The starting design was a nanobody, modelled against a HEAT repeat domain-containing protein from Pseudomonas.

The target's sequence: MNIQNKLSLTELESLLKSDNEQELIEALMYAVFNIDESRWIQAKCHELIYSDKSLNIKGLAITCLGHVARIHGAIDKNITIPLLIKLSKDQDLSGRASDALDDIEQFVKNKDIIR

The starting nanobody: EVQLLESGGGEVQPGGSLRLSCAASGFTFADDDMSWYRQAPGKQREWVSVINDDGTTGYAESVKGRFTISRDNAKNTLYLQMSSLRAEDTAVYYCAKYSLSTSSGKVSYWGQGTLVTVKP

All the structures here were computed, so every effect on binding is a prediction rather than a measurement. Residues are numbered sequentially along each chain, without an antibody numbering scheme.

The nanobody leaned on the target with its framework as well as its binding loops, the CDRs. Its Trp47, Val50 and Tyr98 gathered around the target's Tyr50, a helix residue whose backbone made a hydrogen bond with binder Tyr37. Elsewhere in the framework, Gln44 hydrogen-bonded to target Asp19 and Lys53, and Glu46 formed a salt bridge with target Lys17.

Among the loops, Asp33 in CDR1 and Asp53 in CDR2 paired with the target's Lys86. CDR3 lay along a target loop, with binder Ser103 hydrogen-bonded to target Asp92 and the backbone of binder Gly105 to target Asp90.

## Round 1: Positions 103 and 106

Ser103 to Arg and Lys106 to Arg, made together in CDR3, reduced predicted binding. The serine had bonded to target Asp92, while the lysine had only grazed target Lys58. The variant could not be placed reliably, so there were no new contacts to read, and neither change could be blamed alone. The starting nanobody remained the working design.

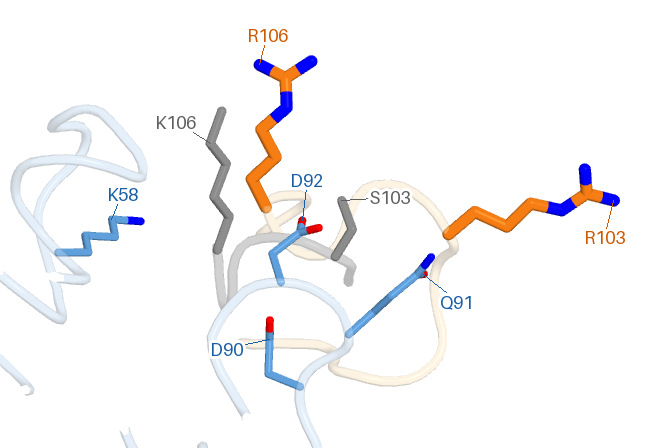
Ser103 to Arg and Lys106 to Arg, overlaid on the earlier pose near target Lys58 and Asp92, with old side chains in gray, new ones in orange and target residues in blue. Throughout, dashed lines are the polar contacts of just the one model drawn; the description keeps to bonds found in a majority of the models.

## Round 2: Position 105

With Gly105 to Leu in CDR3, the modelled interface improved. Glycine had offered a backbone hydrogen bond to target Asp90, whereas leucine rested against target Tyr50 and Leu87. The likely gain was the covering of a hydrophobic surface that glycine, having no side chain, could not reach. Leu105 entered the working design.

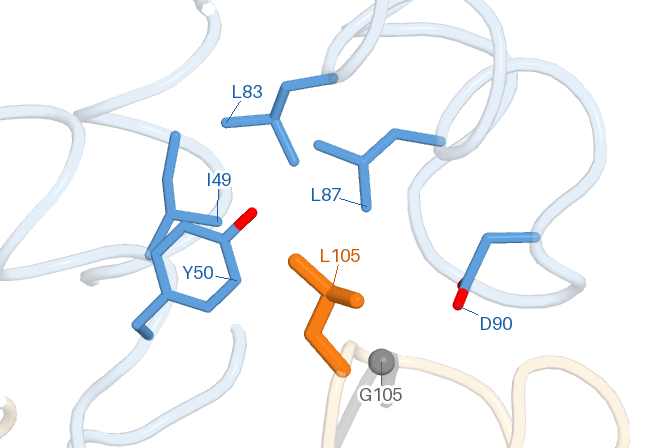
Gly105 to Leu, with target Tyr50, Leu83, Leu87 and Asp90.

## Round 3: Position 103

Ser103 to Tyr left predicted binding about unchanged. The hydrogen bond to target Asp92 gave way to packing against target Lys86, and binder Glu61 picked up contact with target Trp40. The gains and the loss seemed to cancel, and serine stayed.

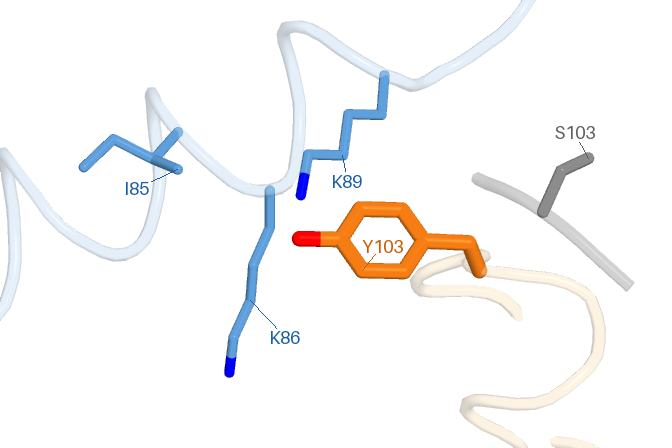
Ser103 to Tyr, with the old binder overlaid on the new pose beside target Ile85, Lys86 and Lys89.

## Round 4: Position 52

In CDR2, Asn52 to Arg came out roughly level in the prediction. Asparagine had lain against target Lys86, and the longer arginine hydrogen-bonded to target Tyr50 instead. Exchanging partners brought no evident advantage, and the change was not kept.

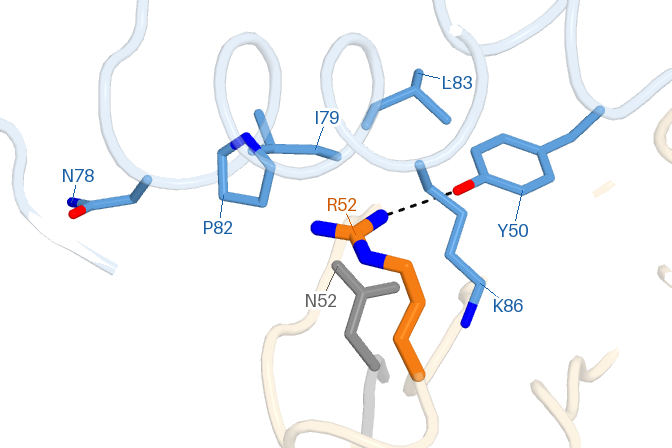
Asn52 to Arg, among target Tyr50, Leu83 and Lys86.

## Round 5: Position 33

Asp33 to Pro in CDR1 had a strongly negative predicted effect. Aspartate had formed a salt bridge with target Lys86, and the proline variant found no dependable position on the target. Proline removes the charge and restricts the backbone, and either could have mattered. Asp33 was retained.

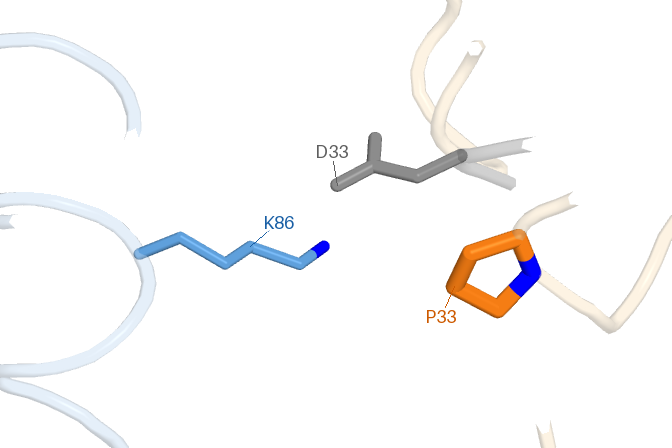
Asp33 to Pro, beside target Lys86.

## Round 6: Position 103

Ser103 to Arg, this time alone, came out far behind the working design in the prediction and was dropped. Serine had bonded to target Asp92, but with arginine the whole placement became uncertain. You might expect a positive side chain to suit an acidic loop. Perhaps arginine was too long to use that charge, though no contacts were available to show it.

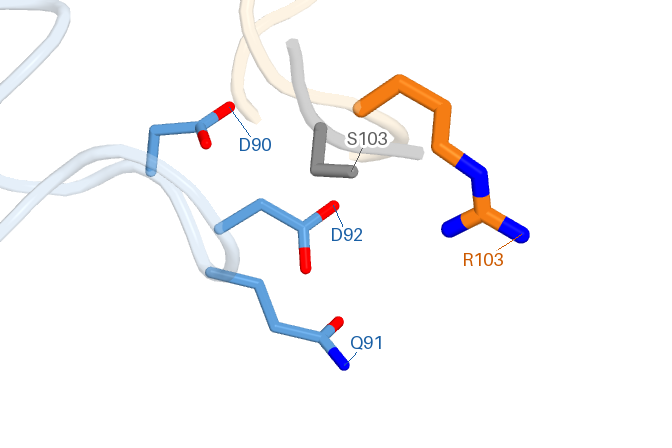
Ser103 to Arg, near target Asp90, Gln91 and Asp92.

## Round 7: Position 58

Gly58 to Trp in CDR2 sharply reduced predicted binding. Glycine had just brushed target Ile79, and the tryptophan variant gave no trustworthy complex. A residue that makes little contact does not necessarily have room beside it, and the large ring may have crowded the interface. Glycine stayed.

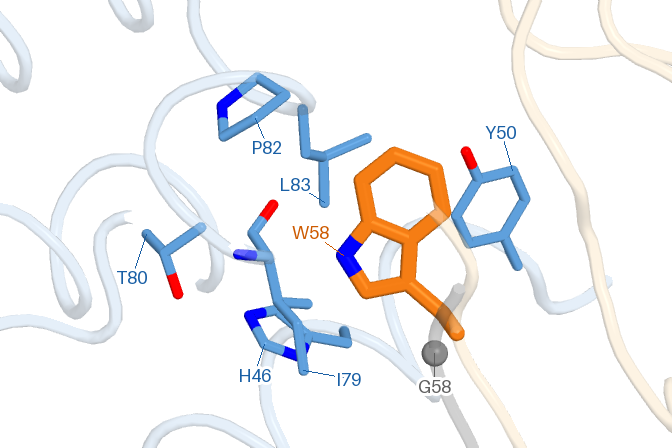
Gly58 to Trp, with target His46, Tyr50, Ile79 and Leu83.

## Round 8: Position 98

The predicted effect of Tyr98 to Phe in CDR3 was about neutral. Both rings sat against target Tyr50, suggesting that the ring supplied the useful contact and the hydroxyl added little. The working design kept its tyrosine.

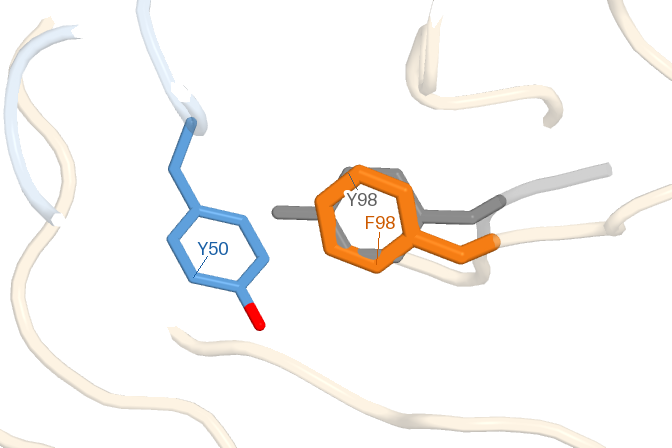
Tyr98 to Phe, beside target Tyr50.

## Round 9: Position 105

After Leu105 to Tyr, predicted binding was essentially unchanged. Tyrosine preserved the packing against target Tyr50 and Leu87, reached target Lys86, and added backbone hydrogen bonds with target Lys58 and Asp90. Binder Tyr37 also met target Ser51 and binder Tyr98 bonded to the backbone of target Tyr50, while binder Trp47 lost touch with target His46. A busier interface did not translate into a better prediction, so leucine remained.

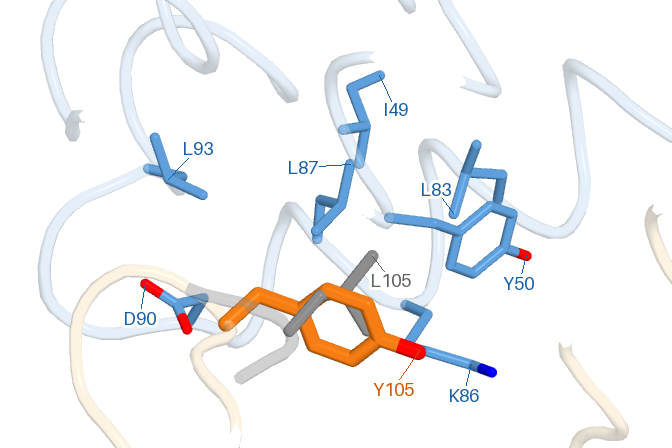
Leu105 to Tyr, among target Tyr50, Lys86, Leu87 and Asp90.

## Round 10: Position 58

Gly58 to Phe came out behind in the prediction and was set aside. In place of glycine's light touch on target Ile79, there was no convincing arrangement to inspect. The setback was milder than with the larger tryptophan, consistent with limited space here.

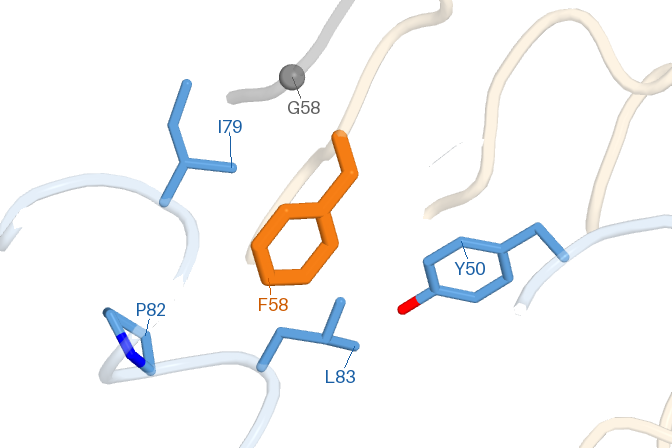
Gly58 to Phe, with target Tyr50, Ile79, Pro82 and Leu83.

## Round 11: Position 33

With Asp33 to Arg, the modelled interface deteriorated severely. The acid that had paired with target Lys86 became a positive group, and the binder had no reliable placement. Repulsion was plausible, but the loss of the salt bridge was what this variant shared with proline. Aspartate stayed.

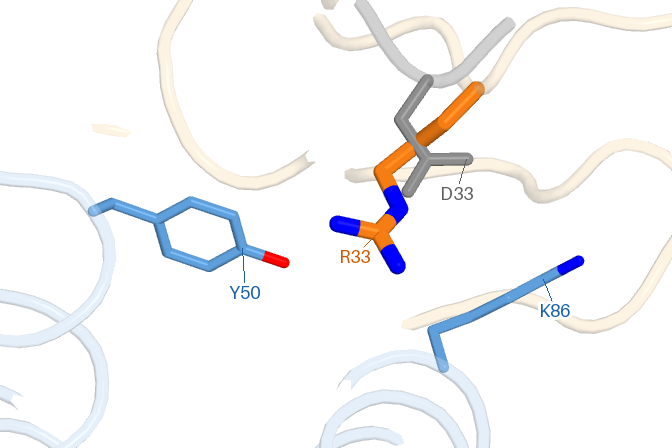
Asp33 to Arg, near target Tyr50 and Lys86.

## Round 12: Position 105

Leu105 to His greatly reduced predicted binding. Leucine had covered target Tyr50 and Leu87, whereas histidine left the complex ill defined. Since tyrosine had been tolerated, size or ring shape was an unlikely cause. Histidine's more polar ring probably suited this hydrophobic patch poorly, and leucine was kept.

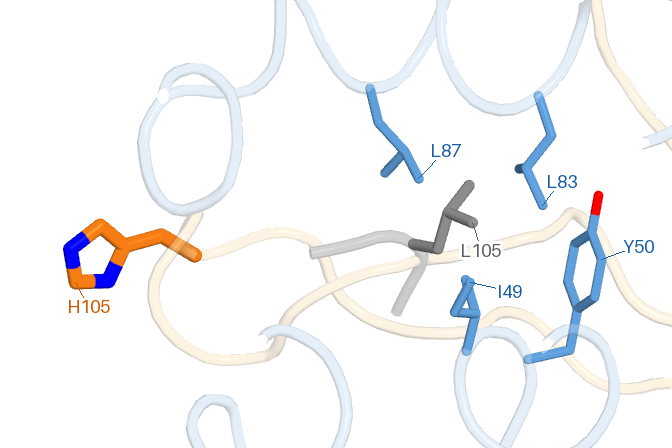
Leu105 to His, overlaid on the earlier pose with target Ile49, Tyr50, Leu83 and Leu87.

## Round 13: Position 106

Lys106 to Met fell far behind in the prediction and was discarded. The lysine had made only glancing contact with target Lys58, yet the methionine variant could not be positioned with any certainty. The contacts did not explain so large a loss.

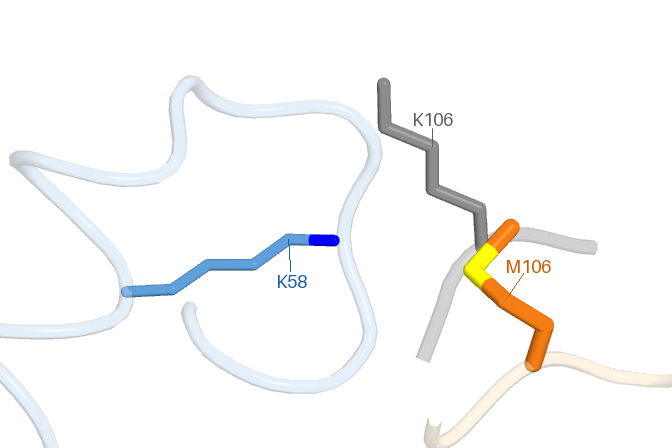
Lys106 to Met, beside target Lys58.

## Round 14: Position 103

For Ser103 to Ile, the predicted effect was negative. Isoleucine's side chain could not reproduce serine's hydrogen bond to target Asp92, and no dependable complex emerged. Tyrosine had also given up that bond but found other packing, which isoleucine perhaps could not reach. The working design stood.

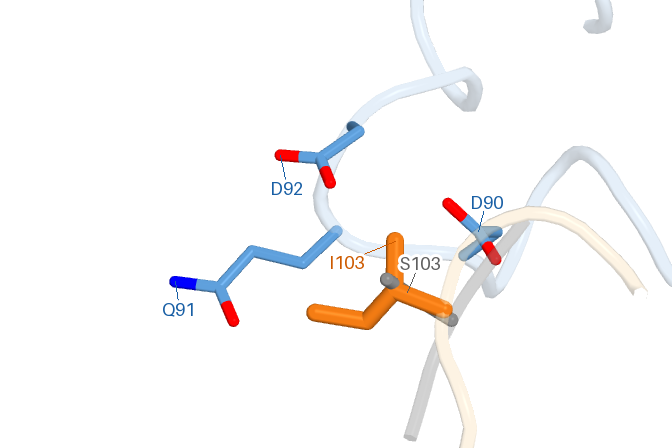
Ser103 to Ile, near target Asp90, Gln91 and Asp92.

## Round 15: Position 104

Ser104 to Asp in CDR3 made the modelled interface deteriorate sharply. In the working design, this serine made backbone hydrogen bonds with target Lys58 and Asp90 and also bonded to target Asp92. The variant had no settled position, possibly because it pushed a negative charge too close to those aspartates. It was not kept.

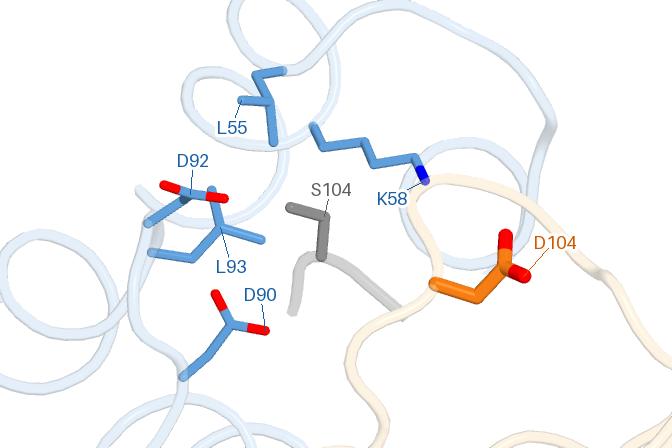
Ser104 to Asp, overlaid on the earlier pose with target Lys58, Asp90 and Asp92.

## Round 16: Positions 101 and 103

Together, Ser101 to Asp and Ser103 to Glu improved predicted binding. Binder position 101 had no consistent target contact before or after. At 103, the hydrogen bond to target Asp92 was replaced by faint contact with target Asp90, Gln91 and Asp92.

These contacts did not account for the gain, and added negative charge beside an acidic loop was hardly an obvious benefit. Neither change could take the credit alone, and both joined the working design.

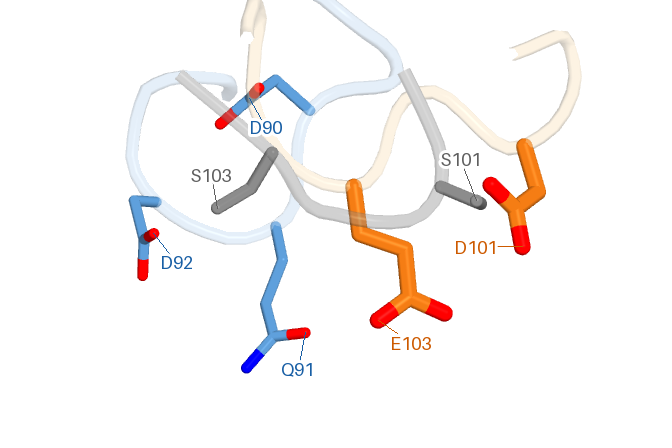
Ser101 to Asp and Ser103 to Glu, with target Asp90, Gln91 and Asp92.

## Round 17: Positions 33 and 102

Asp33 to Ser with Thr102 to Leu had a large negative predicted effect. Aspartate had both lain against target Lys86 and paired with its charge, while threonine had only skimmed target Asp90. The variant yielded no credible placement. Losing the salt bridge would fit the earlier results at position 33, but the leucine may also have contributed. Both changes were dropped.

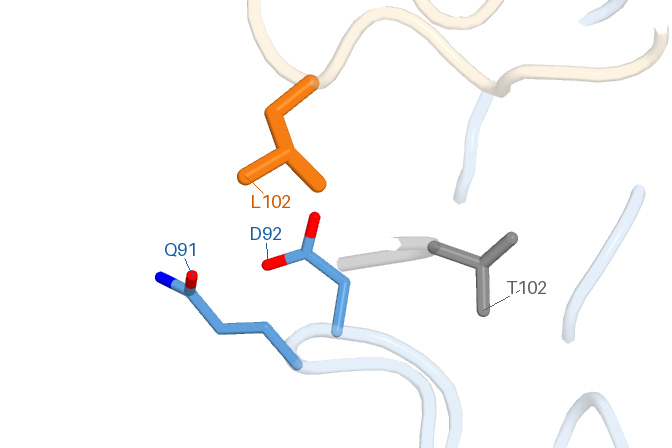
Thr102 to Leu, overlaid on the earlier pose near target Gln91 and Asp92.

## Round 18: Position 56

Thr56 to Leu in CDR2 reduced predicted binding. Threonine had scarcely reached target Asn78, while leucine settled against both that residue and target Pro82. Binder Tyr98 gained a hydrogen bond to the backbone of target Tyr50, but binder Glu61 lost its backbone hydrogen bond with target Glu47. Closer local packing may have come at the expense of the framework's fit. Threonine stayed.

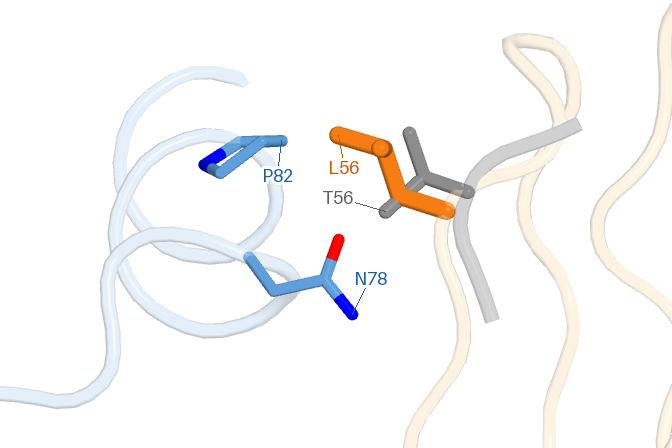
Thr56 to Leu, beside target Asn78 and Pro82.

## Round 19: Position 104

Ser104 to Thr came out ahead in the prediction and was kept. The backbone hydrogen bond with target Asp90 persisted, while binder Asn52 gained a hydrogen bond to target Lys86 and binder Glu61 came to rest against target Trp40. Unlike aspartate, threonine preserves a neutral hydroxyl, and its extra methyl group may have steadied the loop.

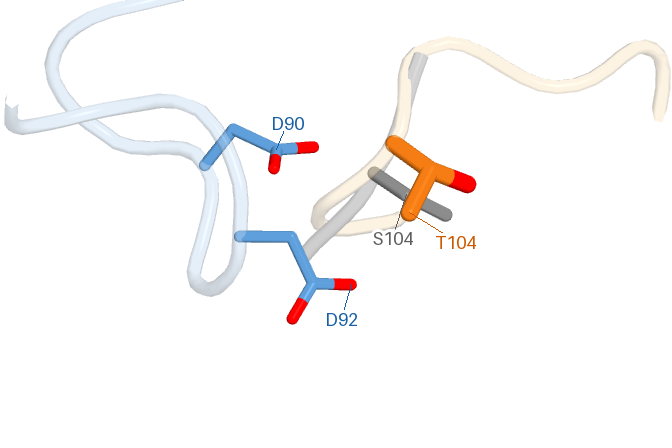
Ser104 to Thr, with target Asp90 and Asp92.

## The resulting design

The best design overall carried Ser101 to Asp, Ser103 to Glu, Ser104 to Thr and Gly105 to Leu, all in CDR3. Its predicted binding was greatly improved over the start, although confidence in the modelled interface was only moderate.

Its sequence: EVQLLESGGGEVQPGGSLRLSCAASGFTFADDDMSWYRQAPGKQREWVSVINDDGTTGYAESVKGRFTISRDNAKNTLYLQMSSLRAEDTAVYYCAKYSLDTETLKVSYWGQGTLVTVKP

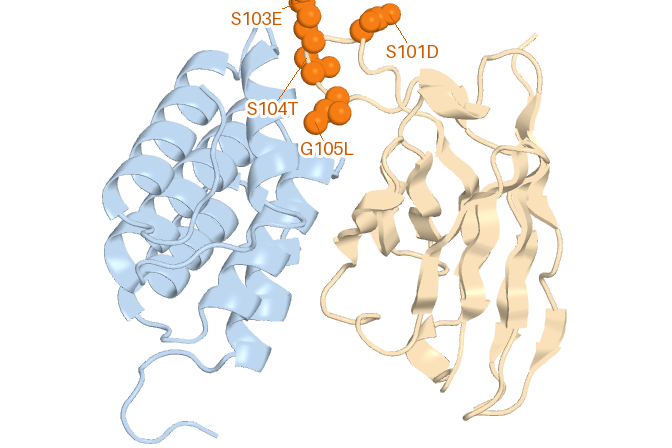
The whole final complex, with the target in pale blue, the binder in pale orange and the side chains that differ from the start as orange spheres.

So what did this target want from a binder? The predictions favored aromatic and hydrophobic residues around target Tyr50, supplied by binder Tyr37, Trp47, Val50 and either tyrosine or phenylalanine at 98. Binder Gln44, Glu46 and Glu61 added polar contacts, though the framework was never varied. Opposite target Lys86, the predictions favored aspartate at binder position 33, and every variant lacking it fell far behind.

In CDR3, they favored leucine at 105 against target Leu87, with tyrosine doing about as well, and a small, neutral hydroxyl side chain at 104, preferably threonine, beside target Asp90. Acidic residues at binder positions 101 and 103 were favored as a pair, for reasons the contacts left open.

The binder changes to avoid, on these predictions, were large aromatic rings at 58, leucine at 56, arginine or isoleucine at 103, aspartate at 104, histidine at 105 and methionine in place of Lys106.